# Fitting a minibinder to an arginine-rich helical surface

The target, a DUF86 domain-containing protein from an unclassified Persephonella, presents helices on which arginines lie among hydrophobic side chains. A binder has to accommodate both, although burying a charge without a partner is costly.

Target sequence: MNTQTIQKRFNQYVDEEERDLQILKEDIKALKQFYPFEPDTIEKFLTDKEYLRILDQITYRFMKFQDTLARLIRYYLLLKGENVENMAVIDMINLAEKLGISINENLWFEMRALRNSLSHEYSNDYGQIAEALNRLIGFVEIFEKIIKEVKK

Starting 90-residue minibinder: MPKMVDKIFDDYFDAFFALLNFLDEVAEEYNLTSDDDKLKVEDAVDEFLDYLEEQQRNGKGPKFFKDGKYHITGEIYEKALEFFREKLGV

The two are predicted to dock like this:
């Protein structure tokens, strides 16, 4: 692919990430009065349709952001002249880290674990759900930093 | 036609890239090798995997996510080809 085509798709992914992050931040703000989340708070959220809808959207927007992040990083590496063909996602993450992006293997595995935990069912372990959601919120600052870094 | 070898991945994106590589090879057999064609193949994989996950949430279709892993089976390859043909107009 030529550089102009790569740049155009990269810009589309940046725009998509910024939109998803804004929505995620708004949903988190709607629940901010309950932060840090506790098991009793989670039980309340899961039994109230309004809160459950907000939790579902938070989960969806976090997953959506991560989905686009991998593609954004791939296009970032392409713009840097890197050969990303046949790279596993973790190799791309490690290379982006070496190029100065605030992402690493441990953060990626943590995001993957959160994606798998939150996307497939809410468990009956309200403490585990609370911990996952509290950690998810901690990723907002990381996401903001990554977006600023890839745009430089 | 590239081989439809069953694959299992821990990471969603490794499954995504495996399907992308498979459909890029199919696109080459159709002489669909322009930059726009490559972007369409990428979009087709993205749309297909969104569809596949939605179907599974509704209790339908082949199981893409099972036992904490992402599975690409022959049925999934066949459905991915359907999305490819529609998206690329073949």
């Amino acid at each position: 692919m030529n550089t102009q085509t790569i740049q155009k798709r990269f810009n589309q992914y940046v725009d998509e990430e910024e939109r998803d992050l804004q929505i995620l931040k708004e949903d988190i703000k709607a629940l901010k009065q309950f932060y840090p989340f506790e098991p009793d708070t989670i039980e309340k959220f899961l039994t109230d349709k309004e809160y459950l809808r907000i939790l579902d959207q938070i989960t969806y927007r976090f997953m959506k952001f991560q989905d686009t992040l991998a593609r954004l990083i791939r296009y970032y590496l392409l713009l840097k002249g890197e050969n990303v063909e046949n790279m596993a996602v973790i190799d791309m993450i490690n290379l982006a880290e070496k190029l100065g992006i605030s992402i690493n293997e441990n953060l990626w595995f943590e995001m993957r674990a959160l994606r798998n935990s939150l996307s497939h069912e809410y468990s009956n372990d309200y403490g585990q759900i609370a911990e996952a959601l509290n950690r998810l919120i901690g990723f907002v600052e990381i996401f903001e930093k990554i977006i600023k870094e890839v745009k430089k | 036609m590239p081989k439809m070898v069953d694959k299992i991945f821990d990471d969603y994106f490794d499954a995504f890239f495996a399907l992308l590589n498979f459909l890029d090879e199919v696109a080459e057999e159709y002489n669909l090798t322009s930059d726009d064609d490559k972007l369409k193949v990428e979009d087709a994989v993205d749309e297909f995997l969104d569809y596949l996950e939605e179907q599974q949430r509704n209790g339908k279709g082949p199981k893409f996510f099972k036992d904490g892993k992402y599975h690409i089976t022959g049925e999934i390859y066949e459905k991915a080809l359907e999305f490819f043909r529609e998206k690329l107009g073949v």

All structures and effects here come from a prediction model, and real binding may differ. Each mutant is built on, and compared with, the best design so far, called the template.

## The binder's first helix and the loop before it

What does Asp10Val do in the binder's loop?

Prediction: The mutant binds more tightly and becomes the template. Asp10 only grazes the target's Arg112 and Asn116, and Val10 has no steady contact, so the benefit may be indirect. The binder's Asp14 gains contact with the target's Ala88 and its Asp35 with Thr5, while its Asp11 loses a salt bridge to Arg112.

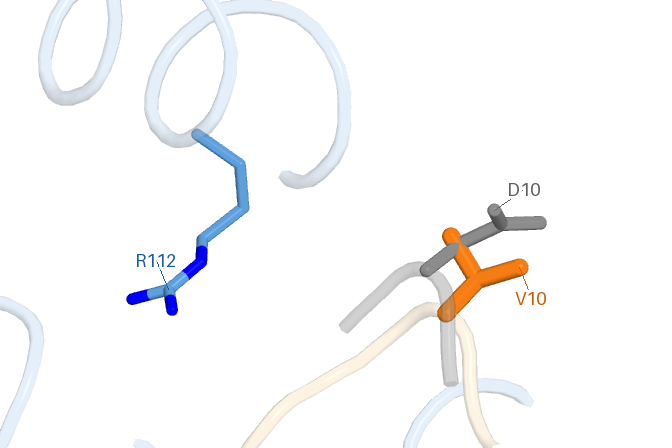
Asp10Val near Arg112, with the old side chain gray, the new one orange and target residues blue. Only one of the repeated predictions is pictured each time, with dashes for its possible hydrogen bonds; only those that persist from model to model count as bonds in the text.

How does Phe17Tyr in the first helix fare alongside Asp43Thr in the second?

Prediction: Together they weaken binding sharply. Tyr17 still lies against the target's Arg74 but leaves Met92, and hydrogen-bonds to the Glu85 backbone. Thr43 reduces a salt bridge with the target's Arg9 to a hydrogen bond. Either change could be responsible.

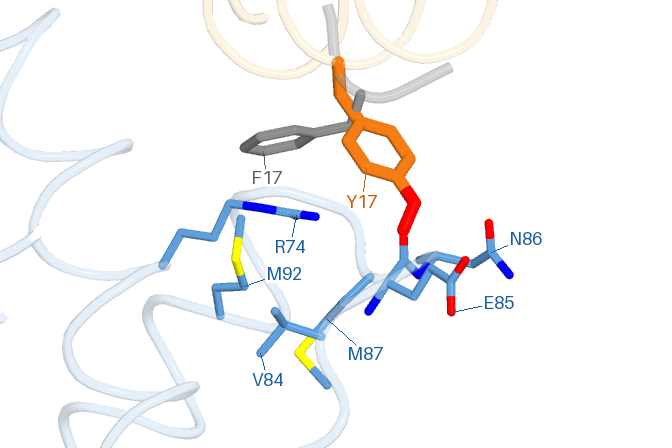
Phe17Tyr with the target's Arg74, Glu85 and Met92.

## Opposite the target's Val89 and N-terminus

What if the binder takes two aromatics, Asp14Phe and Asp35Tyr?

Prediction: The complex is greatly destabilized. In the template, Asp14 in the first helix hydrogen-bonds to the backbone of the target's Val89, and Asp35 in the second to Asn2 and Thr5. Bulky rings probably cannot reproduce these short polar links, but the mutant has no reliable modelled placement to inspect.

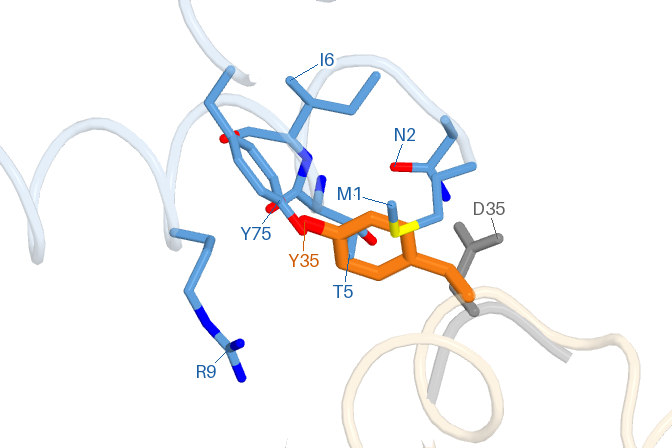
Asp35Tyr, laid onto the template's pose, with the target's Met1, Asn2 and Thr5.

What about Phe16Met, in the first helix, with Asp35Ser?

Prediction: This pair binds much more weakly. Met16 rests against the target's Arg71, which Phe16 only brushes. Ser35 keeps the hydrogen bond to the target's Asn2 backbone but loses the other bonds to Asn2 and Thr5, along with the Met1 contact. That thinner network is a plausible cause, though the replacements are not tested separately.

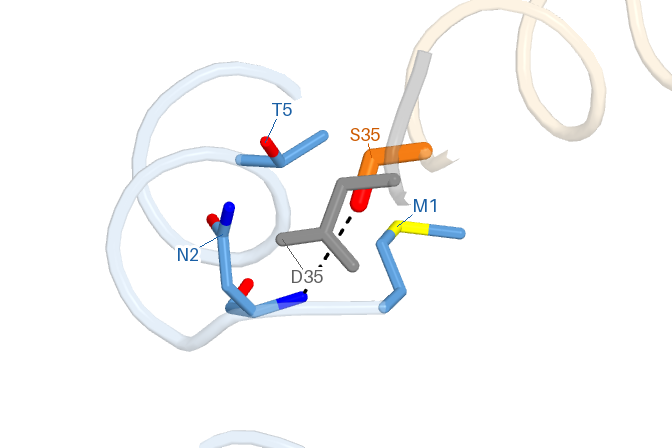
Asp35Ser beside the target's Met1, Asn2 and Thr5.

How does the binder respond to Asp14Asn with Leu39Glu?

Prediction: Binding is far weaker, and the binder docks differently. Asn14 gives up the target's Ala88 and Val89 and barely reaches Tyr122. Leu39, in the second helix, nestles against the target's Met1, Thr5 and Arg9, whereas Glu39 finds no steady partner. Losing the charge at one site or the hydrophobic packing at the other could explain the move.

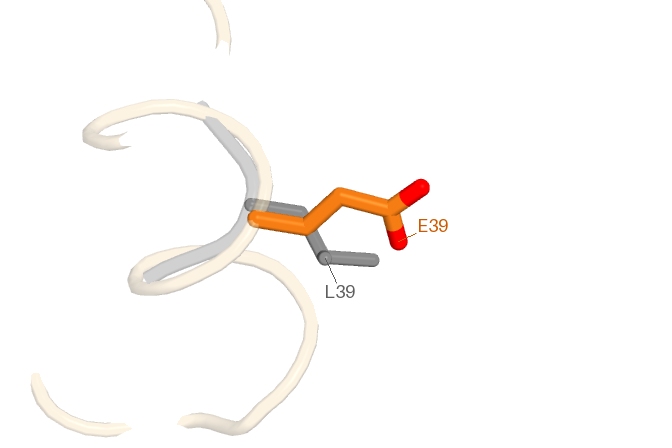
Leu39Glu, with the old binder laid onto the new pose and no target residue close enough to draw.

What happens with Asp14Val and Glu42Val?

Prediction: They strongly destabilize the complex, leaving no trustworthy docking arrangement. The template's Glu42, in the second helix, forms salt bridges with the target's Arg9 and Arg74 and a hydrogen bond with Tyr75. A valine side chain can supply neither these nor Asp14's hydrogen bond.

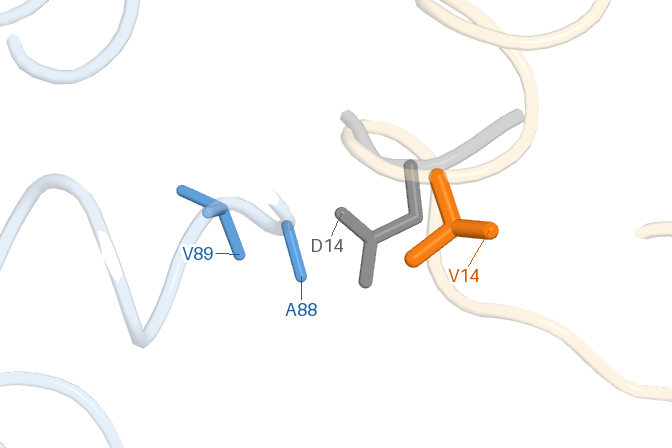
Asp14Val, laid onto the template's pose, with the target's Ala88 and Val89.

And Asp14Ser on its own?

Prediction: This single replacement greatly weakens binding. Ser14 scarcely meets the target's Val89, and both the backbone hydrogen bond and the Ala88 contact disappear. Since every mutant lacking Asp14 fares poorly, the site seems to need aspartate's reach and charge, a good match for a backbone NH.

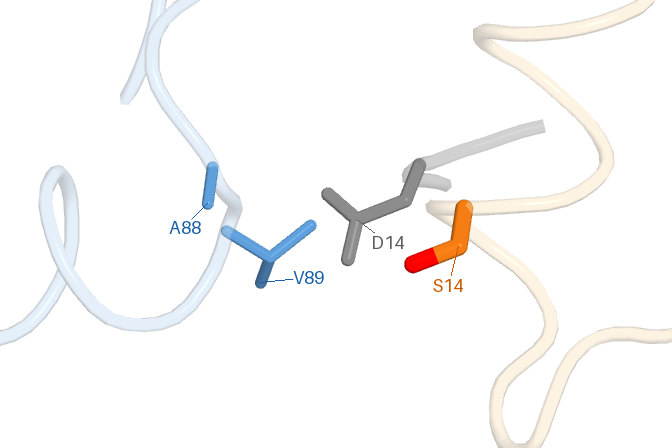
Ser in place of Asp14, next to the target's Ala88 and Val89.

## Along the binder's two helices

What does Lys38Trp do in the second helix?

Prediction: The mutant binds much more weakly. Lys38 touches the target's Met1, and Trp38 adds Arg74 and Tyr75. Farther off, however, the binder's Asp11 loses the target's Val89 and its Asp14 loses Ala88. The large ring may disturb how the binder sits, offsetting the extra local contact.

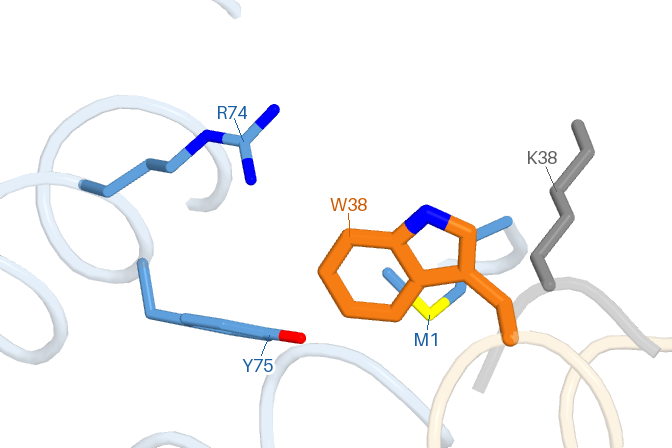
Lys38Trp with the target's Met1, Arg74 and Tyr75.

What follows from two charged replacements, Phe13Lys and Leu39Asp?

Prediction: Binding weakens, and the binder adopts another pose. Phe13, in the first helix, lies against the target's Asp67, Ala70, Val89 and Trp108; Lys13 instead forms a salt bridge with Glu105. Asp39 abandons the target's N-terminal patch for Ala88, near the like-charged Asp91. Charges probably suit the original packing sites poorly, though their separate effects are unknown.

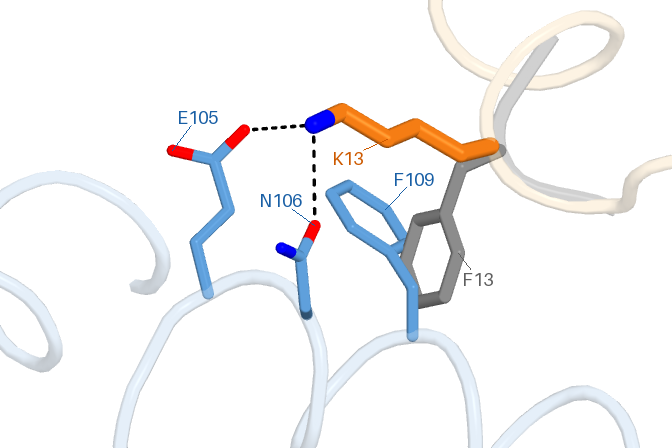
Phe13Lys, with the old binder laid onto the new pose, near the target's Glu105, Asn106 and Phe109.

How does the isomer swap Leu39Ile fare?

Prediction: It destabilizes the complex severely. Ile39 retains the target's Arg9 but loses Met1 and Thr5. Isoleucine branches closer to the backbone than leucine, so shape appears to matter here as well as hydrophobicity.

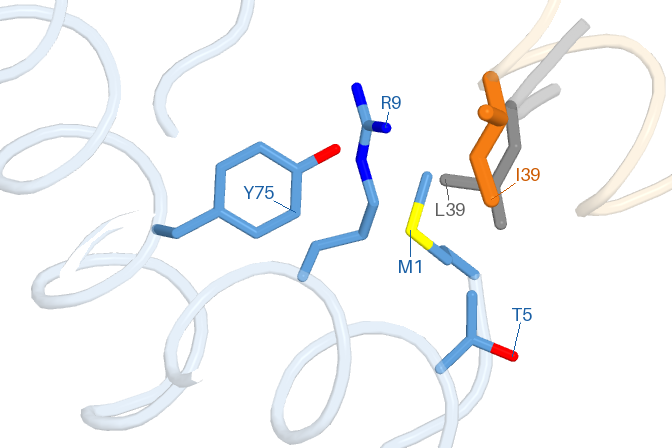
Leu39Ile among the target's Met1, Thr5, Arg9 and Tyr75.

What is the effect of Leu20Lys in the first helix?

Prediction: The replacement weakens binding. Leu20 just skims the target's Arg74, and Lys20 makes no lasting contact. The binder shifts, its Phe13 leaving the target's Asp67 and Trp108 and its Phe17 leaving Met92. A positive charge near Arg74 may be unwelcome.

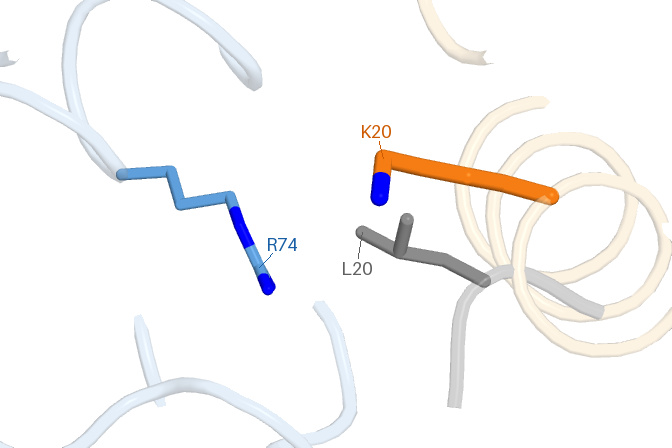
Leu20Lys near the target's Arg74.

How does Lys38Ile compare with the template?

Prediction: It binds far more weakly. Ile38 still touches the target's Met1, but the binder shifts and its Asp11 loses the target's Val89. The local contacts do not explain this. With tryptophan also unfavorable, lysine's charge or flexibility may be what counts.

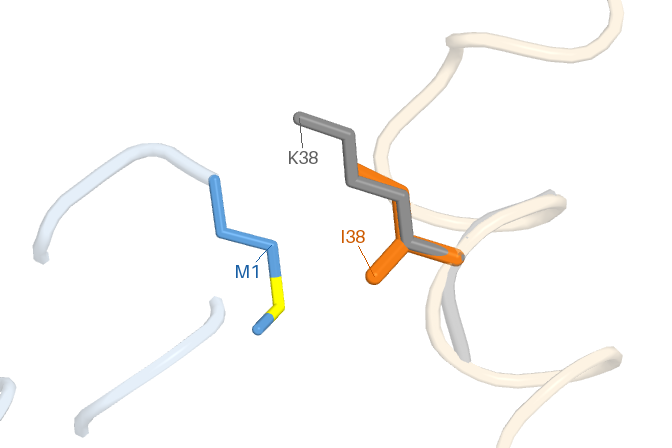
Lys38Ile beside the target's Met1.

## Around the target's Arg71, Arg74 and Arg112

What does Phe17Gln do?

Prediction: It strengthens binding, and this mutant becomes the template. Phe17 packs against the target's Arg74 and Met92, whereas Gln17 hydrogen-bonds to Arg74. The binder settles a little differently: its Asp11 regains the salt bridge with the target's Arg112, while its Glu42 loses the one with Arg74. A flexible amide may suit this spot better than a ring, directly or through that shift.

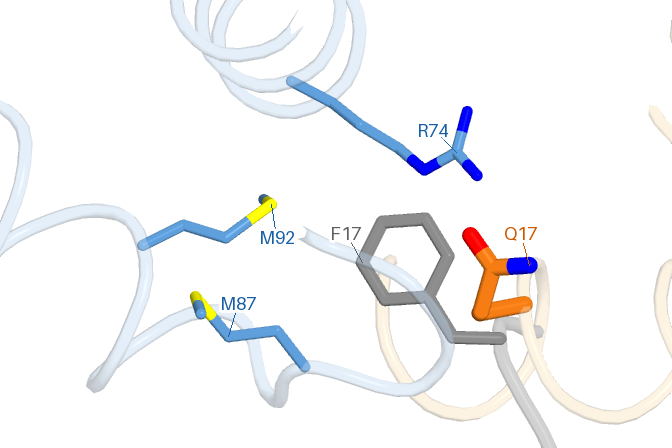
Phe17Gln with the target's Arg74, Met87 and Met92.

What happens with Asp11Ser in the binder's loop?

Prediction: The complex is much less stable. Asp11 contacts the target's Val89, hydrogen-bonds to Trp108 and pairs with Arg112; short, neutral Ser11 hardly reaches Arg112. The binder's Asp14 also loses its bond to the Val89 backbone, suggesting that Asp11 helps hold this region in place.

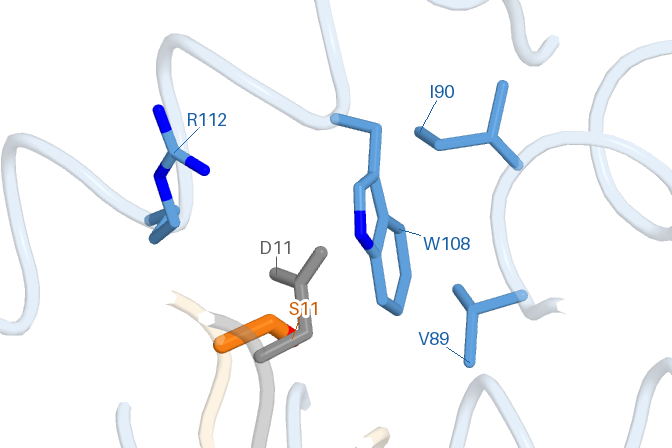
Asp11Ser with the target's Val89, Trp108 and Arg112.

How do Tyr12Arg, in the first helix, and Glu42Met work together?

Prediction: They weaken binding greatly. Tyr12 rests on the target's Asp67; Arg12 forms a salt bridge there but also approaches the positive Arg71 and Arg115. Met42 keeps contact with the target's Tyr75 while losing the Arg9 salt bridge and the hydrogen bonds to the target's Tyr13 and Tyr75. Repulsion and lost polar bonds may both contribute.

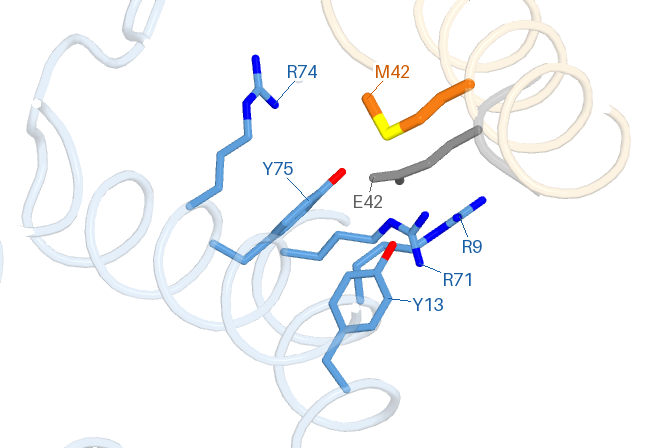
Glu42Met with the target's Arg9, Tyr13 and Tyr75.

What about Phe13Tyr with Gly68Asp, in a later loop of the binder?

Prediction: The mutant binds more tightly, and both replacements are kept. The binder's Tyr13 preserves the ring's packing on the target's Ala70, Arg71, Val89 and Met92, though not Arg74. Asp68, like glycine, only skirts the target's Asn116. Elsewhere, the binder's Asp50 trades a salt bridge with the target's Lys64 for a hydrogen bond to Tyr60, and its Tyr70 gains one to Asn116, while its Gln17 loses the bond to Arg74. Neither replacement can be credited alone.

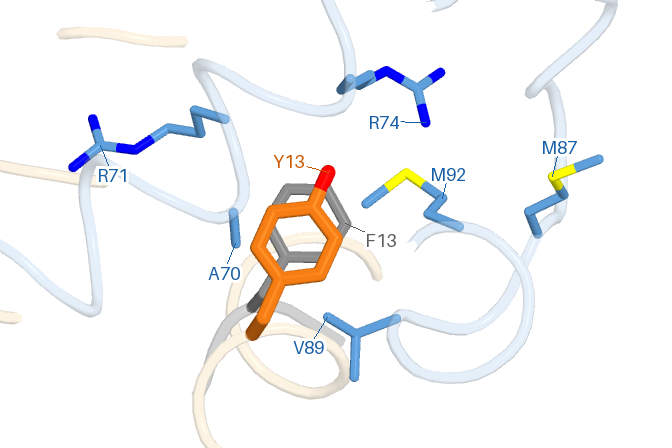
Phe13Tyr with the target's Ala70, Arg71, Val89 and Met92.

## The whole interface

The best design carries Asp10Val, Phe13Tyr, Phe17Gln and Gly68Asp. It is predicted to bind much more tightly than the start, with a confidently modelled interface.

Final sequence: MPKMVDKIFVDYYDAFQALLNFLDEVAEEYNLTSDDDKLKVEDAVDEFLDYLEEQQRNGKGPKFFKDDKYHITGEIYEKALEFFREKLGV

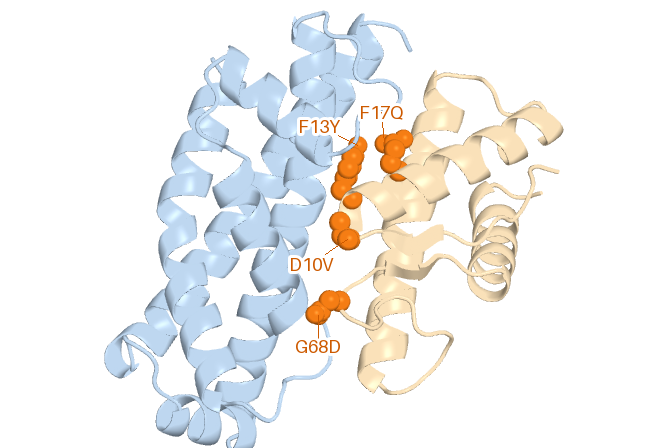
The final complex, with the target pale blue, the binder pale orange and the side chains that differ from the start as orange spheres.

The predictions favor aspartates at binder positions 11 and 14, the first meeting the target's Trp108 and Arg112, the second the Val89 backbone. They also favor leucine at 39, against the target's Met1, Thr5 and Arg9, with lysine at 38, valine at 10 and glutamine at 17.

Less certainly, since the evidence comes from paired replacements, they favor an aromatic ring at 13 over the target's Val89 and Met92, Asp35 facing its N-terminus, and Glu42 and Asp43 facing its Arg9. The binder's Asp46 and Glu53, never varied, add modelled salt bridges to the target's Lys64, Arg71 and Arg115.

The changes to avoid, by these predictions, are removing the interface carboxylates, bringing new positive charges near the target's arginines, putting tryptophan or isoleucine at 38, and altering the shape of Leu39.